Target, small ribosomal subunit protein uS15 from Mycoplasma genitalium: MKIDKEQIIKAHQLHKNDVGSVQVQISILTDQIKKLTDHLLANKKDFISKRGLYTKVSKRKRLLKYLKERNIETYRDLIKNLNLRG

Starting binder, a 123-residue nanobody: EVQLVESGGGLVQPGGSLRLSCAASGFTLSSYAMSWVRQAPGKGLEWIGVIVSSGVIVYNPSLKSLVTISRDNSKNTLYLQMNSLRAEDTATYYCARLNDDPGGEVDLEPDIWGQGTTVTVSS

This is the structural model for those sequences.
């Protein structure tokens, strides 16, 4: 009954354009953005982290656009759950 | 020592309900994204849903109406409530911790896994 680590990894990354994995990516990005924003409030001269924050915000915006185009109801639910306005 | 232990599996009749538990030790569960995943006999893995550190829950759309994920931070425990169970829900159910380090790329590869708990839905 040993866990097959390769199968488990693939389950979370099954399809890069899968709507389900896009929702998970957006949710994790939102957590990371919050953590980086808090970090940067305390460390304003950390320009490497600031660049990382901009990259994550841009990626989340692209994924949100993709999700909206593929499944508007899932997009609306996710925006509400993450407390986002776009 | 970091550990995840699932429990609550067993035999259930079709149409029945079951709540699985995932007890975390060695870390604060609410500081991480956590996932439920299942594997039916002879099949590949299927993710069920993720709860991120903020408490927002994202479900696999095909399972959304059948499952509810919740978390009790005072008990450091993650739950999976399953309702209206069917024979195809027979599987081993795992909880897993995702690495959501803000310094890295989004990584859906879990870094900690539980041993799994088996649910059998017998018609």
């Amino acid at each position: 009954m040993k866990i097959d680590k390769e199968q488990i990894i693939k389950a979370h990354q099954l399809h890069k354009n899968d709507v389900g994995s896009v929702q998970v990516q957006i949710s994790i990005l939102t957590d990371q953005i919050k953590k980086l924003t808090d970090h940067l409030l305390a460390n304003k001269k950390d320009f490497i982290s600031k660049r990382g924050l901009y990259t994550k915000v841009s990626k989340r915006k692209r994924l949100l656009k993709y999700l909206k185009e593929r499944n508007i109801e899932t997009y609306r639910d996710l925006i509400k759950n993450l407390n986002l306005r776009g | 020592e970091v550990q995840l232990v699932e429990s609550g599996g067993g035999l259930v009749q079709p149409g029945g309900s079951l709540r699985l538990s995932c007890a975390a030790s060695g870390f604060t569960l609410s500081s991480y994204a956590m996932s439920w995943v299942r594997q039916a006999p002879g099949k590949g893995l299927e993710w069920i849903g993720v709860i991120v550190s903020s408490g927002v829950i994202v479900y696999n759309p095909s399972l959304k109406s059948l499952v509810t994920i919740s978390r009790d931070n005072s008990k450091n425990t993650l739950y999976l409530q399953m309702n209206s169970l069917r024979a195809e829900d027979t599987a081993t159910y795992y909880c897993a911790r995702l690495n959501d380090d803000p310094g890295g790329e989004v990584d859906l590869e879990p870094d900690i896994w539980g041993q799994g708990t088996t649910v059998t839905v017998s018609s």

The site was mostly helical. Target Ile3, Ile8 and His12 met the binder's framework and CDR3, target Val24 to Leu36 lay under CDR2 and CDR3, and target Asn81 and Leu82 bordered CDR2. Numbering ran sequentially along each chain, without an antibody scheme. All structures and effects on binding were computed, not measured.

Design 1 changed binder valine 52 to isoleucine and glycine 104 to valine, which left a stronger predicted binder. Ile52 still lay against target Ser27 and Asp31. Val104 kept a backbone hydrogen bond to target Lys56 and added one to Gln32. Fuller packing or a stiffer CDR3 could have helped, and this became the working design.

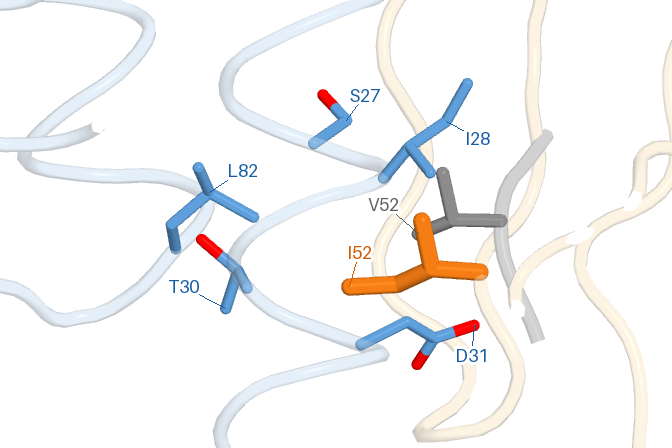
Valine 52 (gray, old) to isoleucine (orange, new), with target Ser27, Asp31 and Leu82 in blue. Each close-up shows one of several predicted models, with close polar atoms joined by dashes; the text follows the consensus of the predictions, so the two can differ.

Design 2 changed proline 102 to lysine and proline 110 to valine. In this variant, predicted binding was far weaker than in the working design. Pro102 had nestled against target Gln32, Lys35 and Leu36, while Pro110 only grazed the target. Lysine near target Lys35 and Lys56 may have been repelled, but the variant could not be placed reliably.

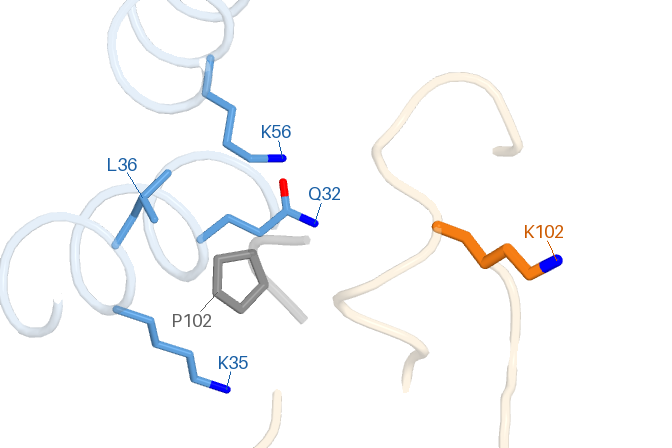
Proline 102 to lysine, overlaid on the earlier pose, with target Gln32, Lys35, Leu36 and Lys56.

Design 3 changed serine 54 to lysine, aspartate 100 to histidine and proline 110 to lysine. Predicted affinity went sharply down. Asp100 had formed a salt bridge with target Lys35, and the other two positions were peripheral. No dependable binding arrangement emerged, so the added positive charge remained only a suspect.

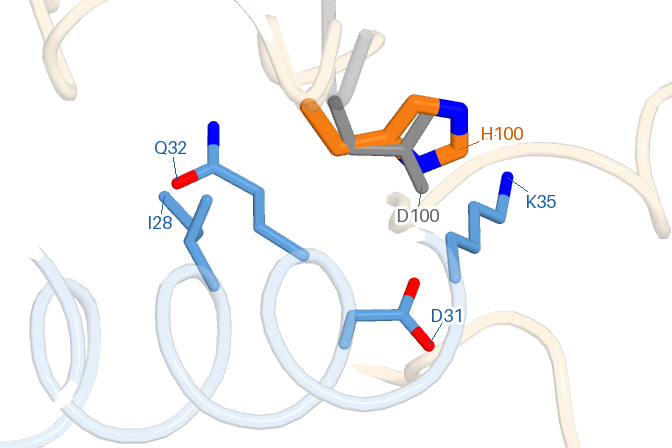
Aspartate 100 to histidine, with target Asp31, Gln32 and Lys35.

Design 4, leucine 108 to isoleucine, left the binder with higher predicted affinity. Ile108 gave up a backbone hydrogen bond to target His12 but kept packing against His12, Val24 and Gln25, and also reached target Ile8 and Ser21. Branching closer to the backbone apparently suited this hollow between helices. The edit joined the working design.

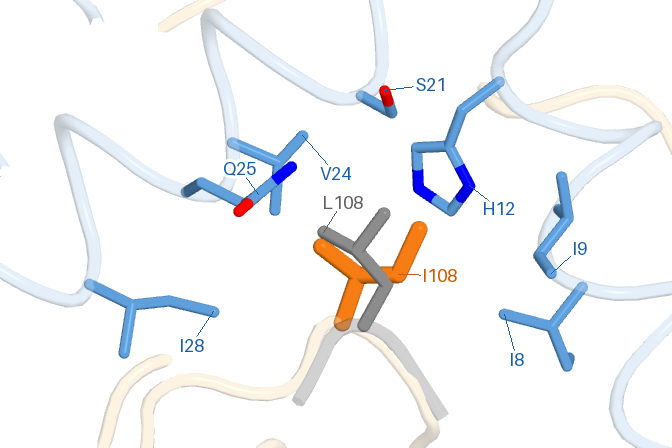
Leucine 108 to isoleucine, among target Ile8, His12, Ser21, Val24 and Gln25.

In design 5, aspartate 100 to serine, modelled binding was about as strong as in the working design. Aspartate had paired with target Lys35 while sitting close to the like charge of target Asp31. Serine hydrogen-bonded to both, so relief from repulsion may have offset the lost salt bridge. Asp100 stayed.

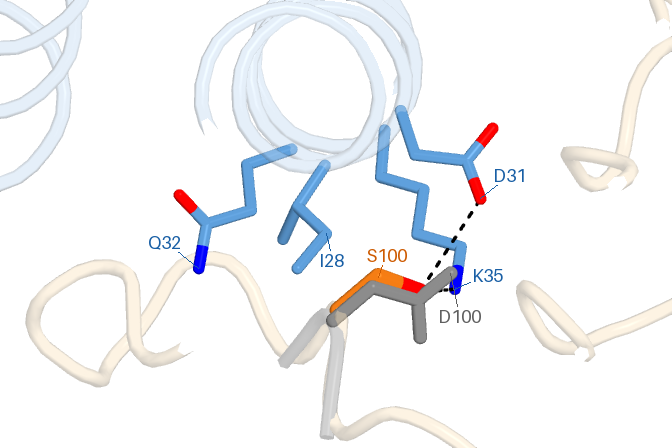
Aspartate 100 to serine, beside target Asp31 and Lys35.

Design 6 changed serine 53 to alanine, aspartate 100 to serine and aspartate 107 to threonine. Predicted affinity came out essentially flat. Ala53 lost the side-chain hydrogen bond to target Asp31 but kept the backbone one, Ser100 bonded to target Lys35, and position 107 still only brushed target Ile28. The hydroxyl at 53 seemed dispensable. None of the edits was adopted here.

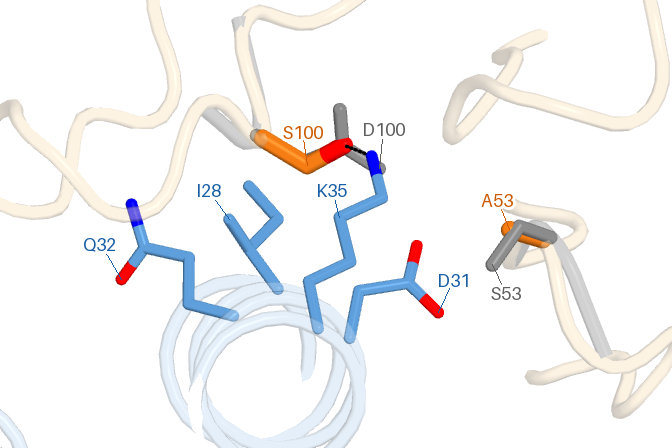
Aspartate 100 to serine and serine 53 to alanine, with target Asp31 and Lys35.

Design 7, asparagine 99 to valine with aspartate 101 to glutamine, left a far weaker predicted binder. Neither new residue held a consistent contact with the target. The backbone hydrogen bond from position 101 to target Gln32 disappeared, as did binder Pro102's packing there, suggesting that CDR3 had shifted.

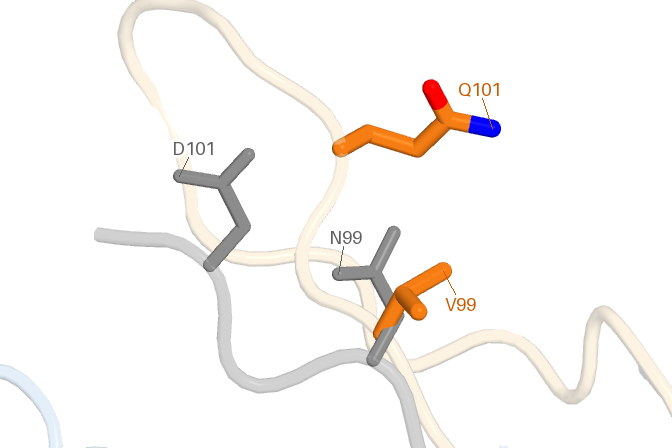
Asparagine 99 to valine and aspartate 101 to glutamine in the binder.

In design 8, asparagine 99 to isoleucine, the computed hold on the target was weaker than in the working design. Both residues merely skimmed target Ile28 and Gln32, yet binder Leu45 lost target Ile3 and Gln7. Both designs with a branched hydrophobic residue at 99 had scored lower, so asparagine may have supported the loop's shape.

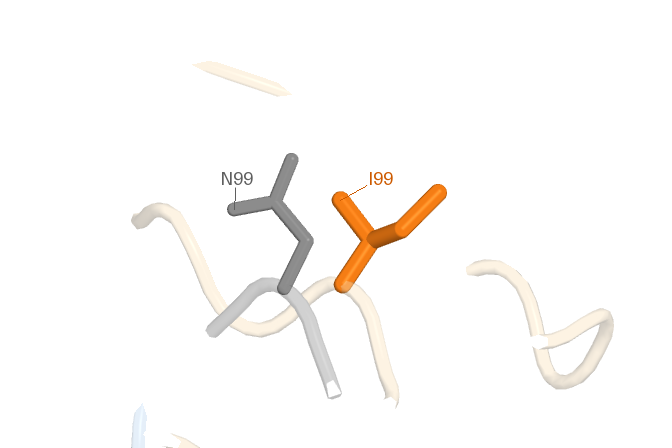
Asparagine 99 to isoleucine in the binder.

Design 9 changed aspartate 101 to glutamine alone. Predicted affinity stayed about level, and the edit was set aside. The hydrogen bond to target Gln32 survived, presumably because it used the backbone. Binder Trp47 lost its backbone bond to target Ala11 and its packing on His12 at no evident cost. This pointed to Val99, alone or in combination, as the problem in design 7.

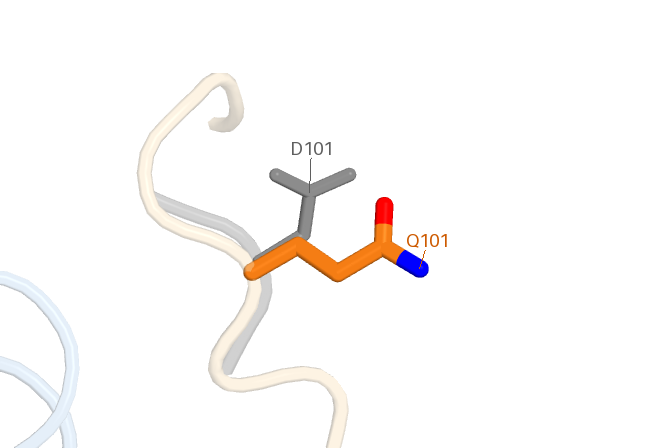
Aspartate 101 to glutamine in the binder.

Design 10 returned isoleucine 52 to valine and left the binder far weaker in predicted affinity. Valine still touched target Ser27 and Asp31, so the local contacts did not explain the size of the drop. Farther off, binder Leu45 lost target Gln7 and binder Trp47 lost target Ala11 and Gln23. Isoleucine's extra carbon may have helped seat the whole binder.

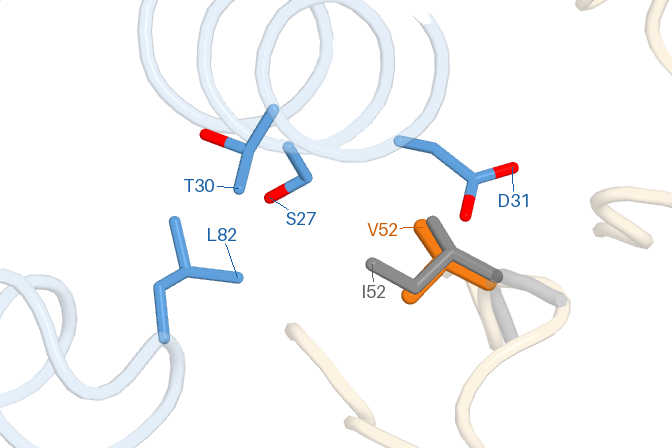
Isoleucine 52 to valine, with target Ser27, Thr30, Asp31 and Leu82.

Design 11 changed aspartate 100 to threonine, valine 104 to alanine and isoleucine 108 to leucine. Its expected binding was much weaker than the working design's. Thr100 hydrogen-bonded to target Lys35 and Ala104 kept its backbone bonds, while Leu108 lost target Ile8 and Ser21. Undoing design 4 probably contributed, though the other edits could not be cleared.

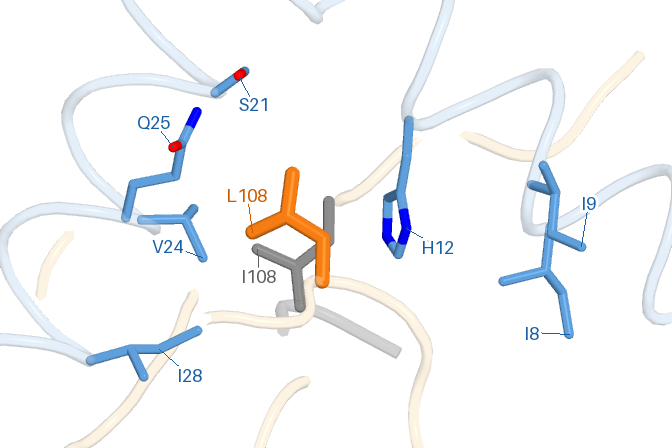
Isoleucine 108 to leucine, among target Ile8, His12, Ser21 and Val24.

Design 12 changed alanine 33 to lysine and glutamate 109 to aspartate. Predicted affinity fell steeply. Ala33 had made slight contact with target Asp31, and Glu109 had rested on target Ile8. Lysine may have been too bulky or aspartate too short, but the modelled complex was too uncertain to tell.

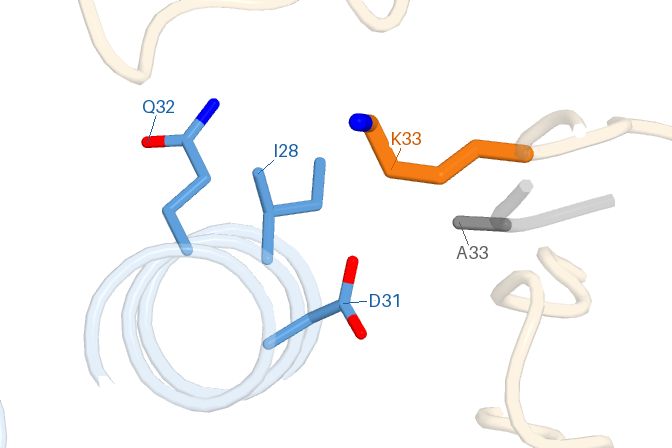
Alanine 33 to lysine, with target Ile28, Asp31 and Gln32.

Design 13 changed isoleucine 52 to arginine, valine 106 to tyrosine and glutamate 109 to glutamine, leaving a much weaker predicted binder. Val106 had fitted among target Gln25, Ile28, Leu29 and Lys59, and Ile52 against target Ser27 and Asp31. Larger residues plausibly crowded these spots, although no trustworthy placement was available to check.

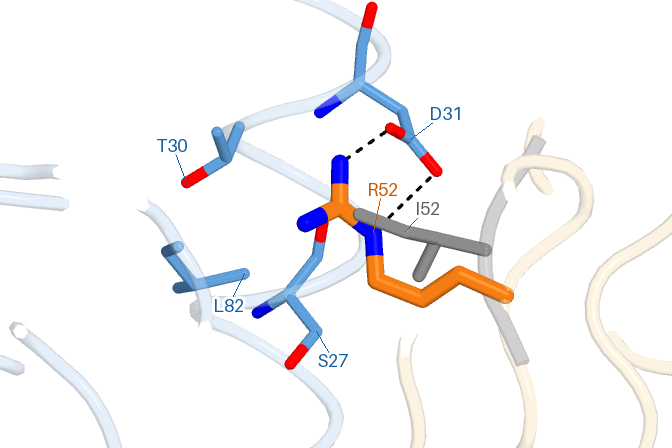
Isoleucine 52 to arginine, with target Ser27, Asp31 and Leu82.

In design 14, proline 102 to threonine, predicted binding was far weaker than in the working design. Threonine lost the packing on target Lys35 and Leu36 and the backbone bond to target Lys56, and hardly reached Gln32. Binder Val104 also lost its bond to target Gln32. The proline ring likely supplied both a packing surface and the loop's bend, which would also fit design 2.

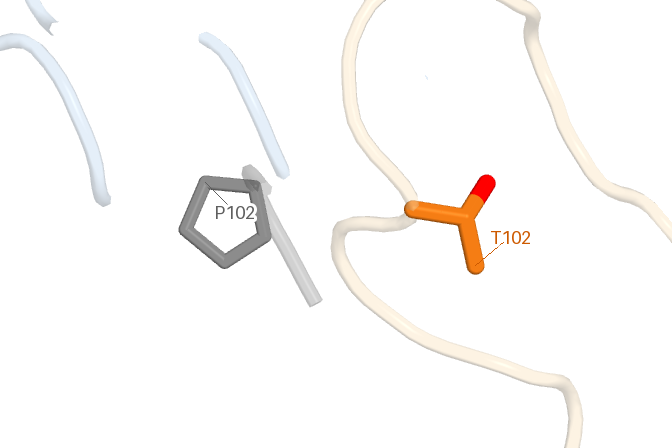
Proline 102 to threonine, with the old binder overlaid on the new pose.

Design 15 changed valine 58 to serine. Computed affinity went down. Serine traded hydrophobic contact with target Leu78 for a hydrogen bond to target Ser27. Its neighbours gained backbone bonds to the target, but binder Leu45 lost target Gln7 and Ala11. The new polar contacts apparently did not repay the lost packing.

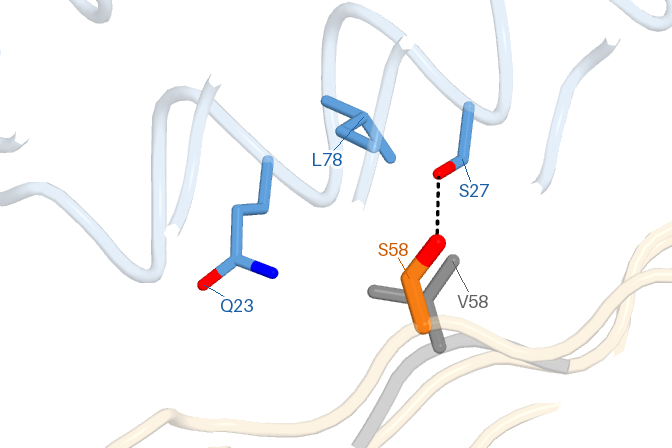
Valine 58 to serine, with target Gln23, Ser27 and Leu78.

Design 16 changed serine 53 to alanine, valine 56 to glycine and aspartate 101 to glutamine, which left a stronger predicted binder. Ala53 and Gln101 kept their backbone bonds to target Asp31 and Gln32. Gly56 largely withdrew from target Asn81 and Leu82, while binder Ile52 reached that leucine and binder Ile57 formed a backbone bond to that asparagine. Removing a side chain seemed to let CDR2 settle closer. All three edits entered the working design.

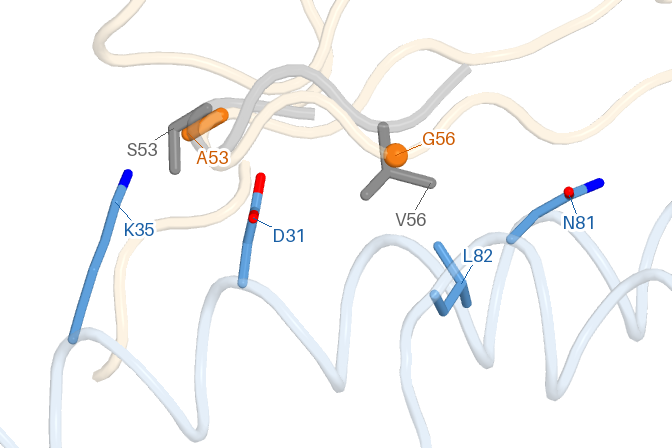
Serine 53 to alanine and valine 56 to glycine, with target Asp31, Lys35, Asn81 and Leu82.

In design 17, glycine 56 back to valine, modelled binding was weaker than in the working design. Valine regained its own packing on target Asn81 and Leu82, but binder Ile52 and Ile57 lost their new contacts there. This isolated a benefit from glycine, probably the room it left for its neighbours.

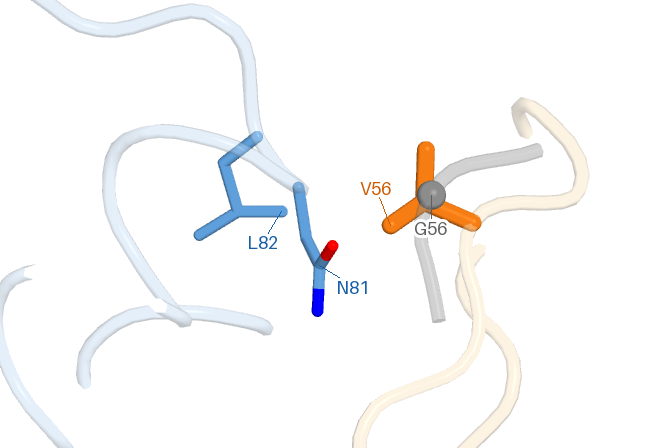
Glycine 56 to valine, beside target Asn81 and Leu82.

Design 18 changed serine 54 to aspartate. Predicted affinity was roughly unchanged, and Ser54 stayed. Aspartate only brushed target Asp31 and Lys34, perhaps too lightly for either charge to matter. Contacts gained elsewhere, including binder Trp47 on target His12, brought no clear benefit.

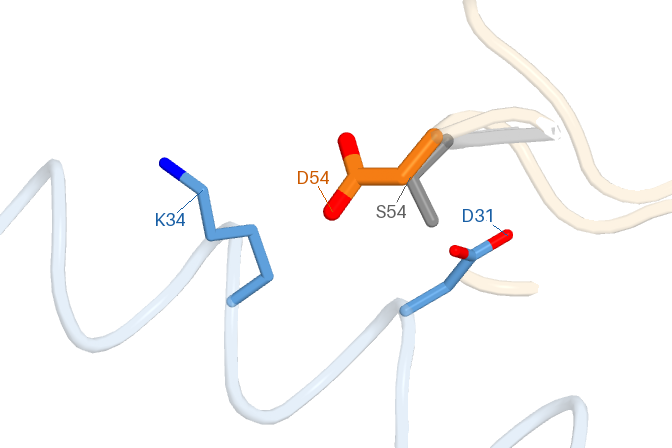
Serine 54 to aspartate, near target Asp31 and Lys34.

Design 16 was the best overall and was predicted to bind far more strongly than the start. It carried valine 52 to isoleucine, serine 53 to alanine, valine 56 to glycine, aspartate 101 to glutamine, glycine 104 to valine and leucine 108 to isoleucine.

Final binder: EVQLVESGGGLVQPGGSLRLSCAASGFTLSSYAMSWVRQAPGKGLEWIGVIIASGGIVYNPSLKSLVTISRDNSKNTLYLQMNSLRAEDTATYYCARLNDQPGVEVDIEPDIWGQGTTVTVSS

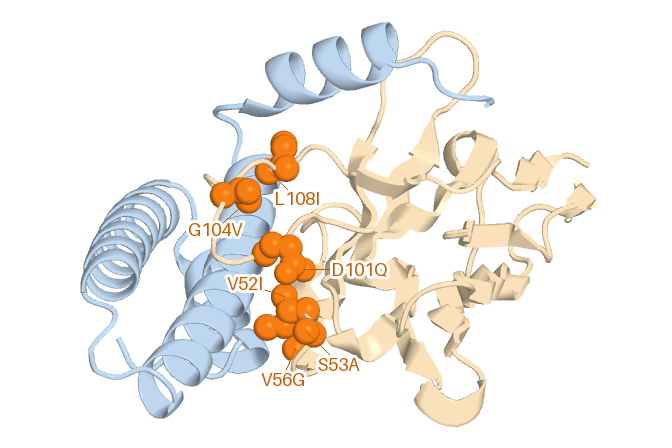
The final complex, with the target in pale blue, the binder in pale orange and side chains that differ from the start as orange spheres.

The predictions favored compact hydrophobic side chains fitted closely to the target's helices. In CDR2, that meant isoleucine at 52 against target Ser27, Asp31 and Leu82, valine at 58 against target Leu78, and glycine at 56 to leave room. In CDR3, it meant proline at 102 against target Lys35 and Leu36, and isoleucine at 108 against target His12, Val24 and Gln25. Binder Val104 made backbone bonds to target Gln32 and Lys56, and binder Val106 covered target Ile28 and Leu29, though neither was tested alone. The unedited framework residues Leu45, Trp47, Tyr94 and Trp113 covered target Ile3, Ile8, Ala11 and Val24.

Some polar positions on the binder were more forgiving. Position 100 took aspartate or serine as a partner for target Lys35, and 53, 54 and 101 tolerated modest substitutions. The predictions argued against replacing Pro102, shortening Ile52, making 58 polar, restoring valine at 56 or putting a branched hydrophobic residue at 99. Every design that added lysine or arginine also had far weaker predicted binding, although each carried other edits too.